The target is the glutathione-dependent formaldehyde-activating protein from Alphaproteobacteria.

Target sequence: MVRKGGCQCGQIRFEIVGELGQASICHCRMCQKAYGNFFAPLVSIKAGTLKWTKAEPSRFESSNFVRRGFCEKCGTPLTYESPESTSISISAFDHPENIEPIIQYGVEARLSYLGNLKDWPEHRTSDFFEEAPYLKNMASFQHPDED

Starting nanobody, numbered sequentially along the chain: QVQLVESGGGPVEAGGSLRLSCAASGRISDEVIFAWFRQAPGKEREFLSVLNVDGELFSIADSVKGRFTMSRDPAKITVYLQMNGLKPEDTAVYYCAARRKKGSLGYISPGAYDDWGQGTQVTVSS

Backbone model:
């Protein structure tokens, strides 16, 4: 099985050939900041299964254990790396819906209001077409979810 | 247990180059990572570089970035440190180290490494 993904602009693309490792959510503050988000959704990559099919990520050393890969053109966070292993952002895959997290880490930093997510009011983008008509004509510049 | 033997040190003039070798033997699992450190007289051991488990350069210290690089012979268990543009402040004993599996200390800490070579002296004259 081949899974693909990349950054928003498409400068960085990857393929995974074979099975994925464990998918997880990390709530730690470093993950929150690196992903600009409440948490980081990550999947562990089995040795020898990852291939960068376009540019490789840029990297910064996030801690004494970890470096993090990202696209320097569009900012997409992509990898979480130690000398022993690589994990990839689930949201960078073309089909993230097929990669379900099964465990959480860093829960001491989990934002407590996330428990209320399903209770918040919900809207579709089309709910606002009368108040914000430009939404009908908005064009995405992101790379498609395919090669 | 991983046995490590460094070689290739010696005297060199400022601006010169040296290539250090580290011959590794013993039980080397696919979790083992290799690093180079150095220790100048009267100073603590300084992290220089580390390879990931696939033998690719993972990190290199800012003090030597652009001048030093680390690599591994894919056919053998030999690790290299290529040192270019050498300066008198690079004078030190250079050590190869191996970590057999991940522990509680980060890869830049000498305490994270289980096995060490005896070291090889590099002396850079001005």
């Amino acid at each position: 099985m081949v899974r693909k993904g990349g950054c928003q602009c498409g400068q960085i693309r990857f393929e995974i050939v074979g099975e994925l490792g464990q998918a997880s959510i990390c709530h730690c503050r470093m993950c929150q900041k690196a992903y600009g988000n409440f948490f980081a959704p990550l999947v562990s990559i089995k040795a020898g299964t990852l291939k960068w099919t376009k540019a490789e990520p840029s990297r910064f050393e996030s801690s004494n254990f970890v470096r993090r890969g990202f696209c320097e053109k569009c900012g997409t966070p992509l990898t979480y790396e130690s000398p022993e292993s690589t994990s990839i952002s689930i949201s960078a895959f073309d089909h993230p819906e097929n990669i379900e997290p099964i465990i959480q880490y860093g829960v001491e930093a989990r934002l407590s209001y996330l428990g209320n997510l399903k209770d918040w009011p919900e809207h579709r983008t089309s709910d606002f077409f009368e108040e914000a008509p430009y939404l009908k004509n908005m064009a995405s510049f992101q790379h498609p979810d395919e090669d | 247990q991983v046995q490590l033997v460094e070689s290739g040190g010696g005297p060199v003039e400022a601006g010169g180059s040296l290539r250090l070798s580290c011959a590794a033997s013993g039980r080397i699992s696919d979790e083992v990572i290799f690093a180079w450190f150095r220790q100048a007289p009267g100073k603590e051991r300084e992290f220089l570089s580390v390879l990931n488990v696939d033998g690719e350069l993972f990190s290199i210290a800012d003090s030597v970035k652009g001048r030093f690089t680390m690599s591994r012979d894919p056919a053998k268990i030999t690790v290299y440190l290529q040192m270019n543009g050498l300066k008198p402040e690079d004078t030190a004993v250079y050590y190869c180290a191996a970590r057999r599996k991940k522990g509680s200390l980060g890869y830049i800490s000498p305490g994270a490494y289980d096995d060490w070579g005896q070291g090889t002296q590099v002396t850079v004259s001005s």

Every structure and outcome described here comes from computational prediction, and none has been measured in a binding experiment.

## Mutant 1: S59P

With S59P in CDR2, the nanobody ranks far worse than the starting design, which serves as the reference. Ser59 makes a hydrogen bond to the target's Glu61, whereas the proline mutant has no reliably predicted pose. Proline lacks both a hydroxyl and a backbone NH to offer a carboxylate, and its ring restricts the backbone. Either the missing bond or the distortion could be responsible. Ser59 stays.

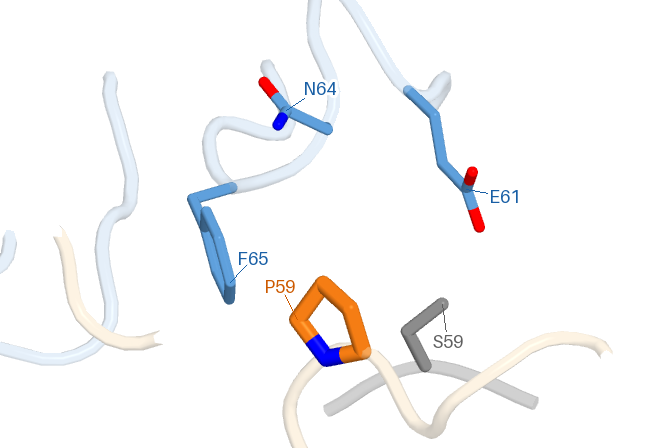
S59P is shown with the target's Glu61, Asn64 and Phe65, with the old side chain in gray, the new one in orange and target residues in blue. Dashes in these pictures mark polar contacts in a single prediction; the discussion ignores those that don't recur across predictions.

## Mutant 2: L105F

The CDR3 replacement L105F scores about level with the reference. Leu105 only grazes the target's Phe65, and phenylalanine does the same. Aromatic rings can stack favorably, but only if the backbone brings them together, and this position seems too peripheral for that. The reference keeps its leucine.

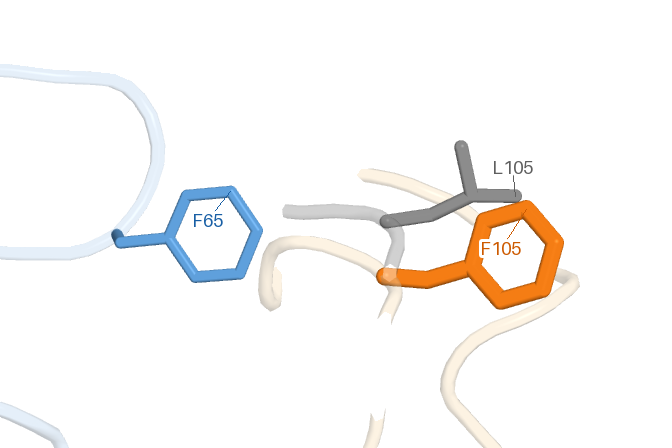
L105F is shown beside the target's Phe65.

## Mutant 3: F58S

F58S, in CDR2, is expected to make a much weaker binder. Phe58 lies against the target's Arg67, Glu81, Ser82 and Pro83, and its backbone forms a hydrogen bond with Arg67. With serine, the complex cannot be modelled with confidence. Serine could in principle make the same backbone bond, so the likely loss is the broad ring that covers this patch. The replacement is dropped.

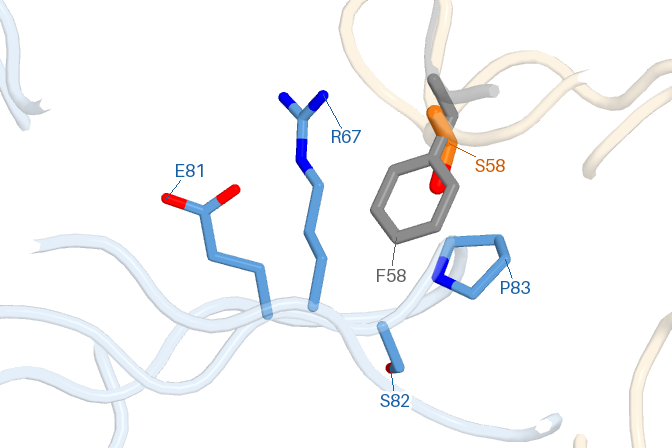
F58S is shown with the target's Arg67, Glu81, Ser82 and Pro83.

## Mutant 4: G106W

The mutant carrying G106W in CDR3 scores below the reference. Gly106 brushes the target's Asn64 and Phe65, and tryptophan leaves the binding pose uncertain. There may be no room for an indole here, or the loop may need a backbone conformation that glycine adopts more easily than other residues. Gly106 is retained.

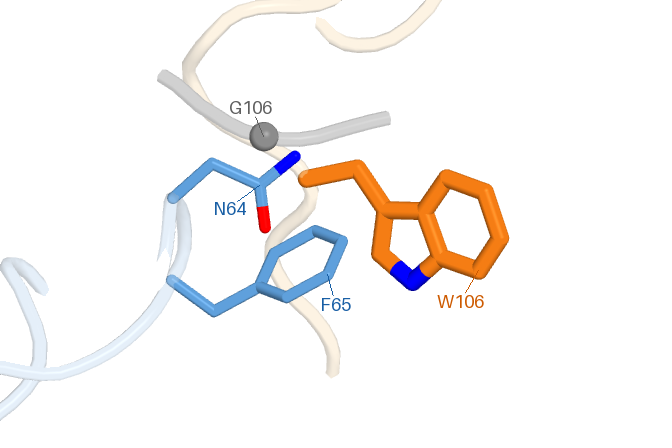
G106W is shown near the target's Asn64 and Phe65.

## Mutant 5: Y107D

Y107D, one position further along CDR3, ranks worse than the reference. Tyr107 rests on the target's Asn64, Phe65 and Pro83, while the aspartate mutant yields no dependable pose. A short, charged side chain is probably a poor partner for the nonpolar rings of phenylalanine and proline, and it is costly to strip of water. The reference is unchanged.

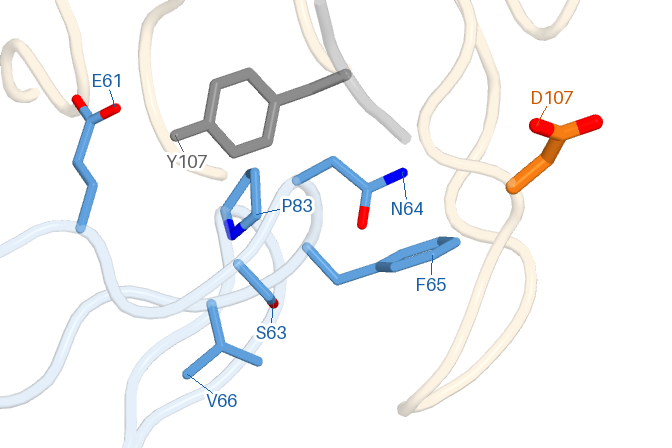
Y107D is laid onto the earlier design's pose, with the target's Glu61, Ser63, Asn64, Phe65, Val66 and Pro83.

## Mutant 6: Y107L

Y107L scores far below the reference. Again no trustworthy pose emerges to replace the one in which tyrosine meets the target's Asn64, Phe65 and Pro83. Leucine is nonpolar, so the charge of aspartate cannot be the whole story at this position. Both replacements remove a large, flat ring, which suggests that shape and reach matter. Leucine is not adopted.

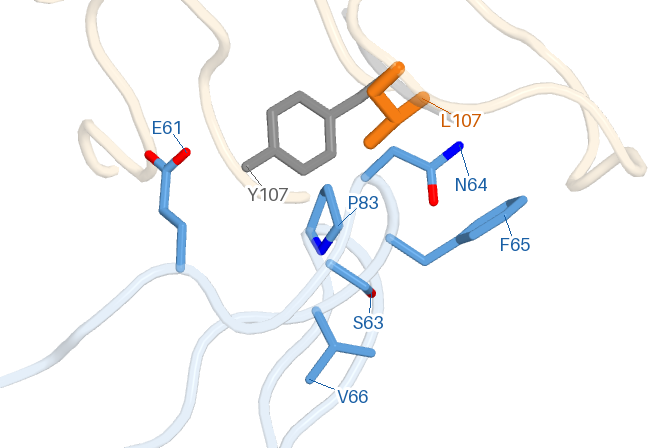
Y107L is superimposed on the earlier design's pose, with the target's Glu61, Ser63, Asn64, Phe65, Val66 and Pro83.

## Mutant 7: Y107W

With Y107W, the nanobody is expected to be a stronger binder. Tryptophan keeps tyrosine's contacts with the target's Asn64, Phe65 and Pro83, and also reaches Glu61 and Val66. The larger indole appears to fill more of the space between the target's loops and the neighboring strand residues. This fits the aspartate and leucine results, since all point to a preference for a broad aromatic surface. The mutant becomes the reference.

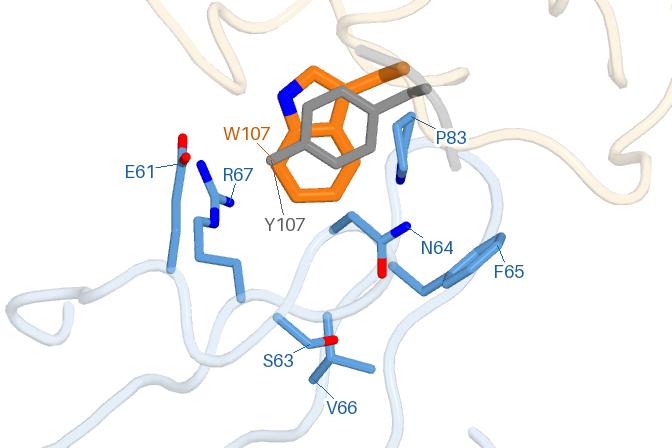
Y107W is shown among the target's Glu61, Ser63, Asn64, Phe65, Val66, Arg67 and Pro83.

## Mutant 8: F58V

Introducing F58V gives a design that ranks far worse than the new reference. Phenylalanine spans the target's Arg67, Glu81, Ser82 and Pro83, but the valine mutant cannot be placed convincingly. Valine is hydrophobic, yet it is short and branches close to the backbone. Like serine, it probably leaves much of this patch uncovered. Phe58 remains.

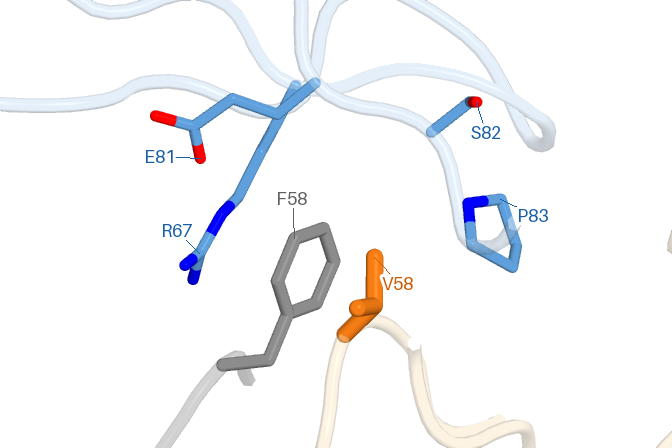
F58V is shown against the target's Arg67, Glu81, Ser82 and Pro83.

## Mutant 9: I33V, F34Y and G103P

This mutant combines I33V and F34Y in CDR1 with G103P in CDR3, and it scores above the reference. Val33 touches the target's Pro83 and Glu84, as Ile33 does in the reference. Neither phenylalanine nor tyrosine at position 34 makes a consistent contact with the target. Pro103 keeps glycine's glancing contact with the target's Phe65 and adds a similarly light one with Glu84, while the nanobody's Lys102 loses its contact with Glu84.

These small shifts do not explain the gain. Proline may stiffen CDR3 in a useful shape, but the replacements are only tested together, so none can take the credit. All three pass into the new reference.

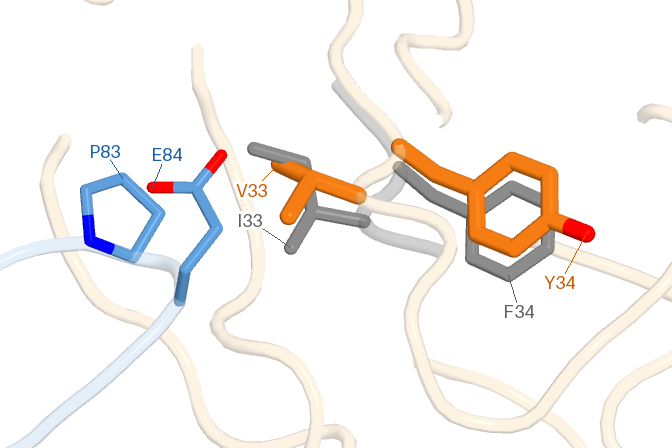
I33V and F34Y are shown with the target's Pro83 and Glu84.

## Mutant 10: I108G

I108G, in CDR3, ranks better than the reference. Neither isoleucine nor glycine has a persistent contact with the target here, so the contacts offer no explanation. One possibility is that removing a branched side chain lets the loop position the adjacent Trp107 more comfortably. Gly108 is carried forward in the reference.

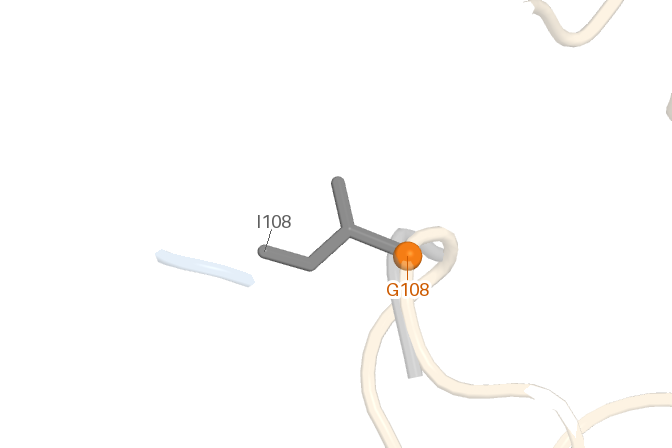
I108G is shown with no target residue close enough to be drawn.

## Mutant 11: F58L

The F58L mutant is expected to be a far weaker binder than the reference. The phenylalanine contacts with the target's Arg67, Glu81, Ser82 and Pro83 give way to an unresolved pose. Leucine comes closer to phenylalanine in size than serine or valine does, yet it also fares badly. The shared loss is the flat aromatic face, which is generally well suited to lying against arginine and proline. Phe58 is kept.

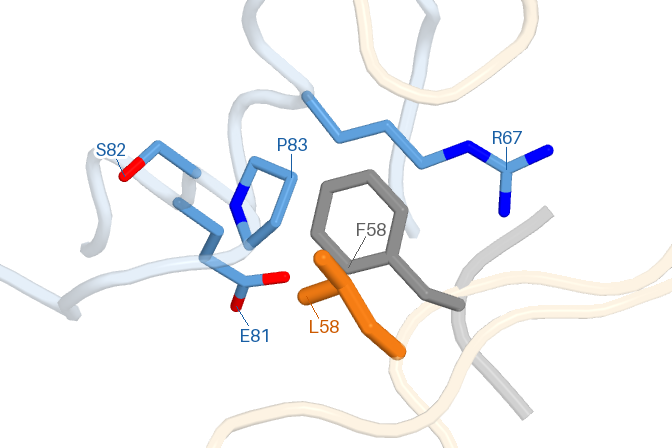
F58L is shown alongside the target's Arg67, Glu81, Ser82 and Pro83.

## Mutant 12: V53P

With V53P in CDR2, the design falls far below the reference in score. Val53 contacts the target's Glu84 and makes a backbone-to-backbone hydrogen bond with Pro83. Pro53 still touches Glu84, but the hydrogen bond is gone.

The target's Pro83 can only accept such a bond, through its carbonyl, so the nanobody must supply the NH. Proline has none, which probably accounts for the drop and shows how a replacement can break a main-chain interaction. The reference retains Val53.

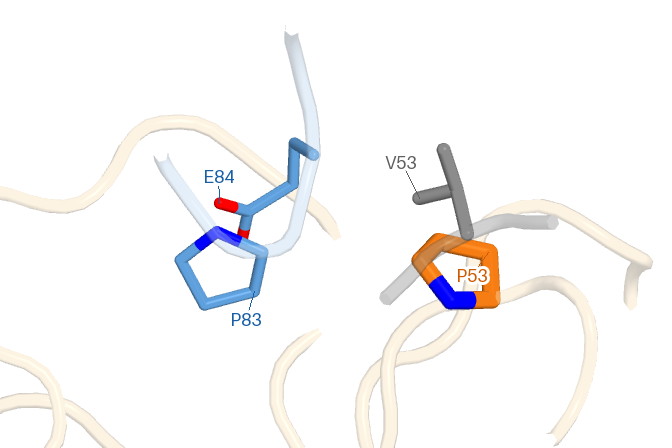
V53P is shown next to the target's Pro83 and Glu84.

## Mutant 13: N52Y, L57W and F58Y

Together, the CDR2 replacements N52Y, L57W and F58Y rank far worse than the reference. Beforehand, Asn52 sits against the target's Pro83, Leu57 skims Arg67, and Phe58 covers the patch formed by Arg67, Glu81, Ser82 and Pro83. Afterwards, no pose is credible enough to read contacts from. Enlarging all three side chains may crowd the interface, but the blame cannot be divided, and whether tyrosine alone is tolerated at position 58 remains open. None is kept.

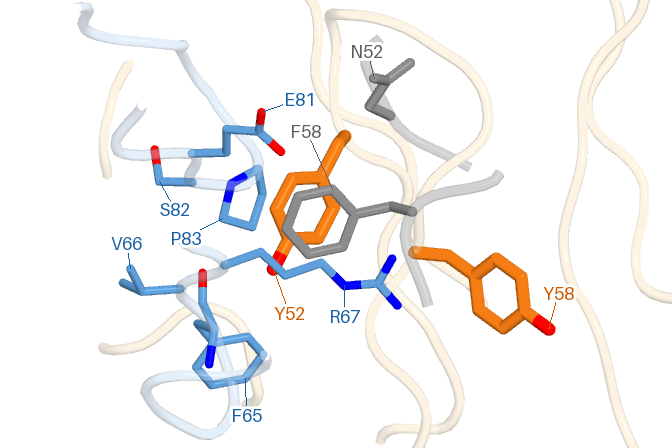
N52Y and F58Y are shown with the target's Phe65, Val66, Arg67, Glu81, Ser82 and Pro83.

## Mutant 14: N52I

On its own, N52I scores far below the reference. Asparagine contacts the target's Pro83, whereas the isoleucine mutant has no well-determined pose. A nonpolar side chain might seem a natural match for proline, but isoleucine also removes a polar amide and adds branching next to the backbone. Either could disturb the loop beside Val53. Asn52 stays in place.

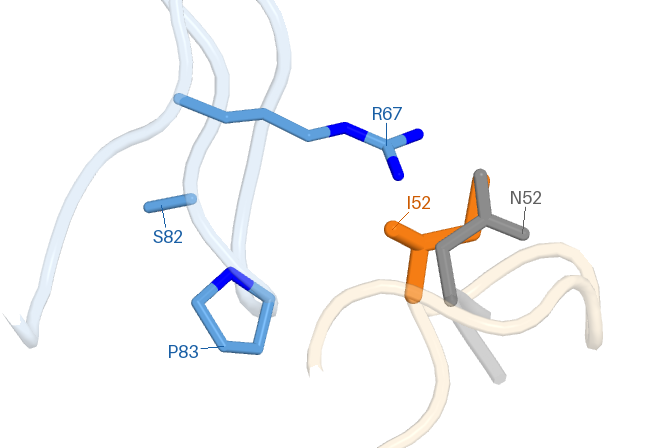
N52I is shown near the target's Arg67, Ser82 and Pro83.

## Mutant 15: N52L

N52L is also predicted to give a much weaker binder. Leu52 touches the target's Pro83 just as asparagine does, so the contacts do not account for the result. Leucine branches at the same point as asparagine, which argues against isoleucine's branching as the sole problem. The compact, polar amide may instead help hold CDR2 in shape. The reference is unchanged.

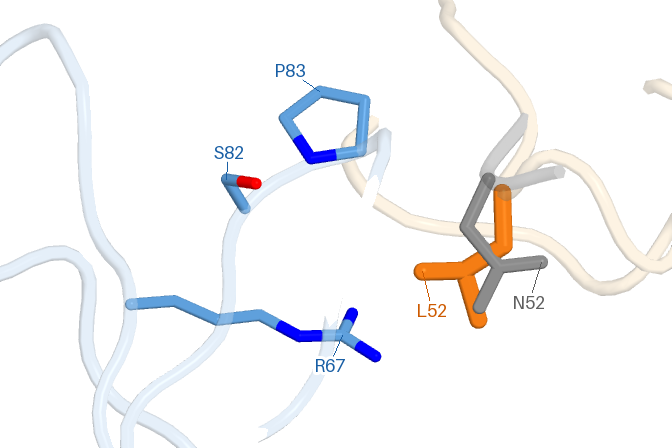
N52L is shown with the target's Arg67, Ser82 and Pro83.

## The resulting design

The best design overall is mutant 10, which carries I33V, F34Y, G103P, Y107W and I108G. It ranks far better than the starting nanobody, although its interface is predicted with only moderate confidence.

Final sequence: QVQLVESGGGPVEAGGSLRLSCAASGRISDEVVYAWFRQAPGKEREFLSVLNVDGELFSIADSVKGRFTMSRDPAKITVYLQMNGLKPEDTAVYYCAARRKKPSLGWGSPGAYDDWGQGTQVTVSS

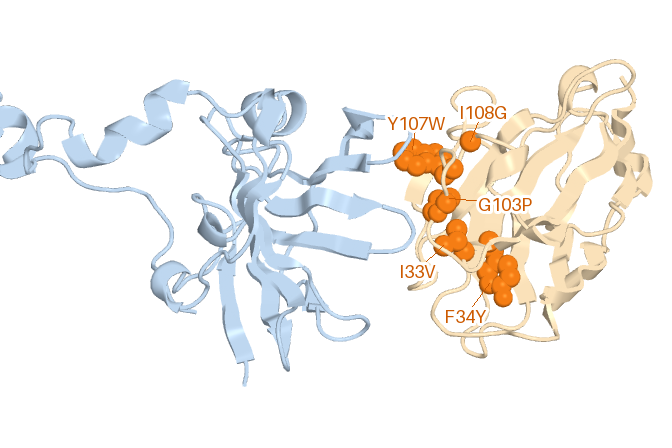
The whole final complex is shown with the target in pale blue, the nanobody in pale orange and the side chains that differ from the start as orange spheres.

## What this target wants from a binder

The predictions favor a binder that surrounds the target's Pro83, with two aromatic side chains as anchors. Phenylalanine at nanobody position 58 covers the target's Arg67, Glu81, Ser82 and Pro83. Tryptophan, the best residue tried at position 107, covers Glu61, Asn64, Phe65, Val66 and Pro83.

Around these anchors, the predictions favor asparagine at position 52, a free backbone NH at 53 for the target's Pro83, and serine at 59 to bond with the target's Glu61. The nanobody's Val33 also contacts Pro83 and Glu84, and its Arg99 forms a salt bridge with Glu84, though neither is tested alone. In CDR3, glycine is preferred to tryptophan at 106 and to isoleucine at 108.

The changes to avoid, by these predictions, are smaller nonaromatic side chains at 58 or 107, proline at 53 or 59, and isoleucine or leucine at 52. The nanobody's Glu56 also lies near the target's own Glu56, a potentially repulsive pairing that no mutant tests.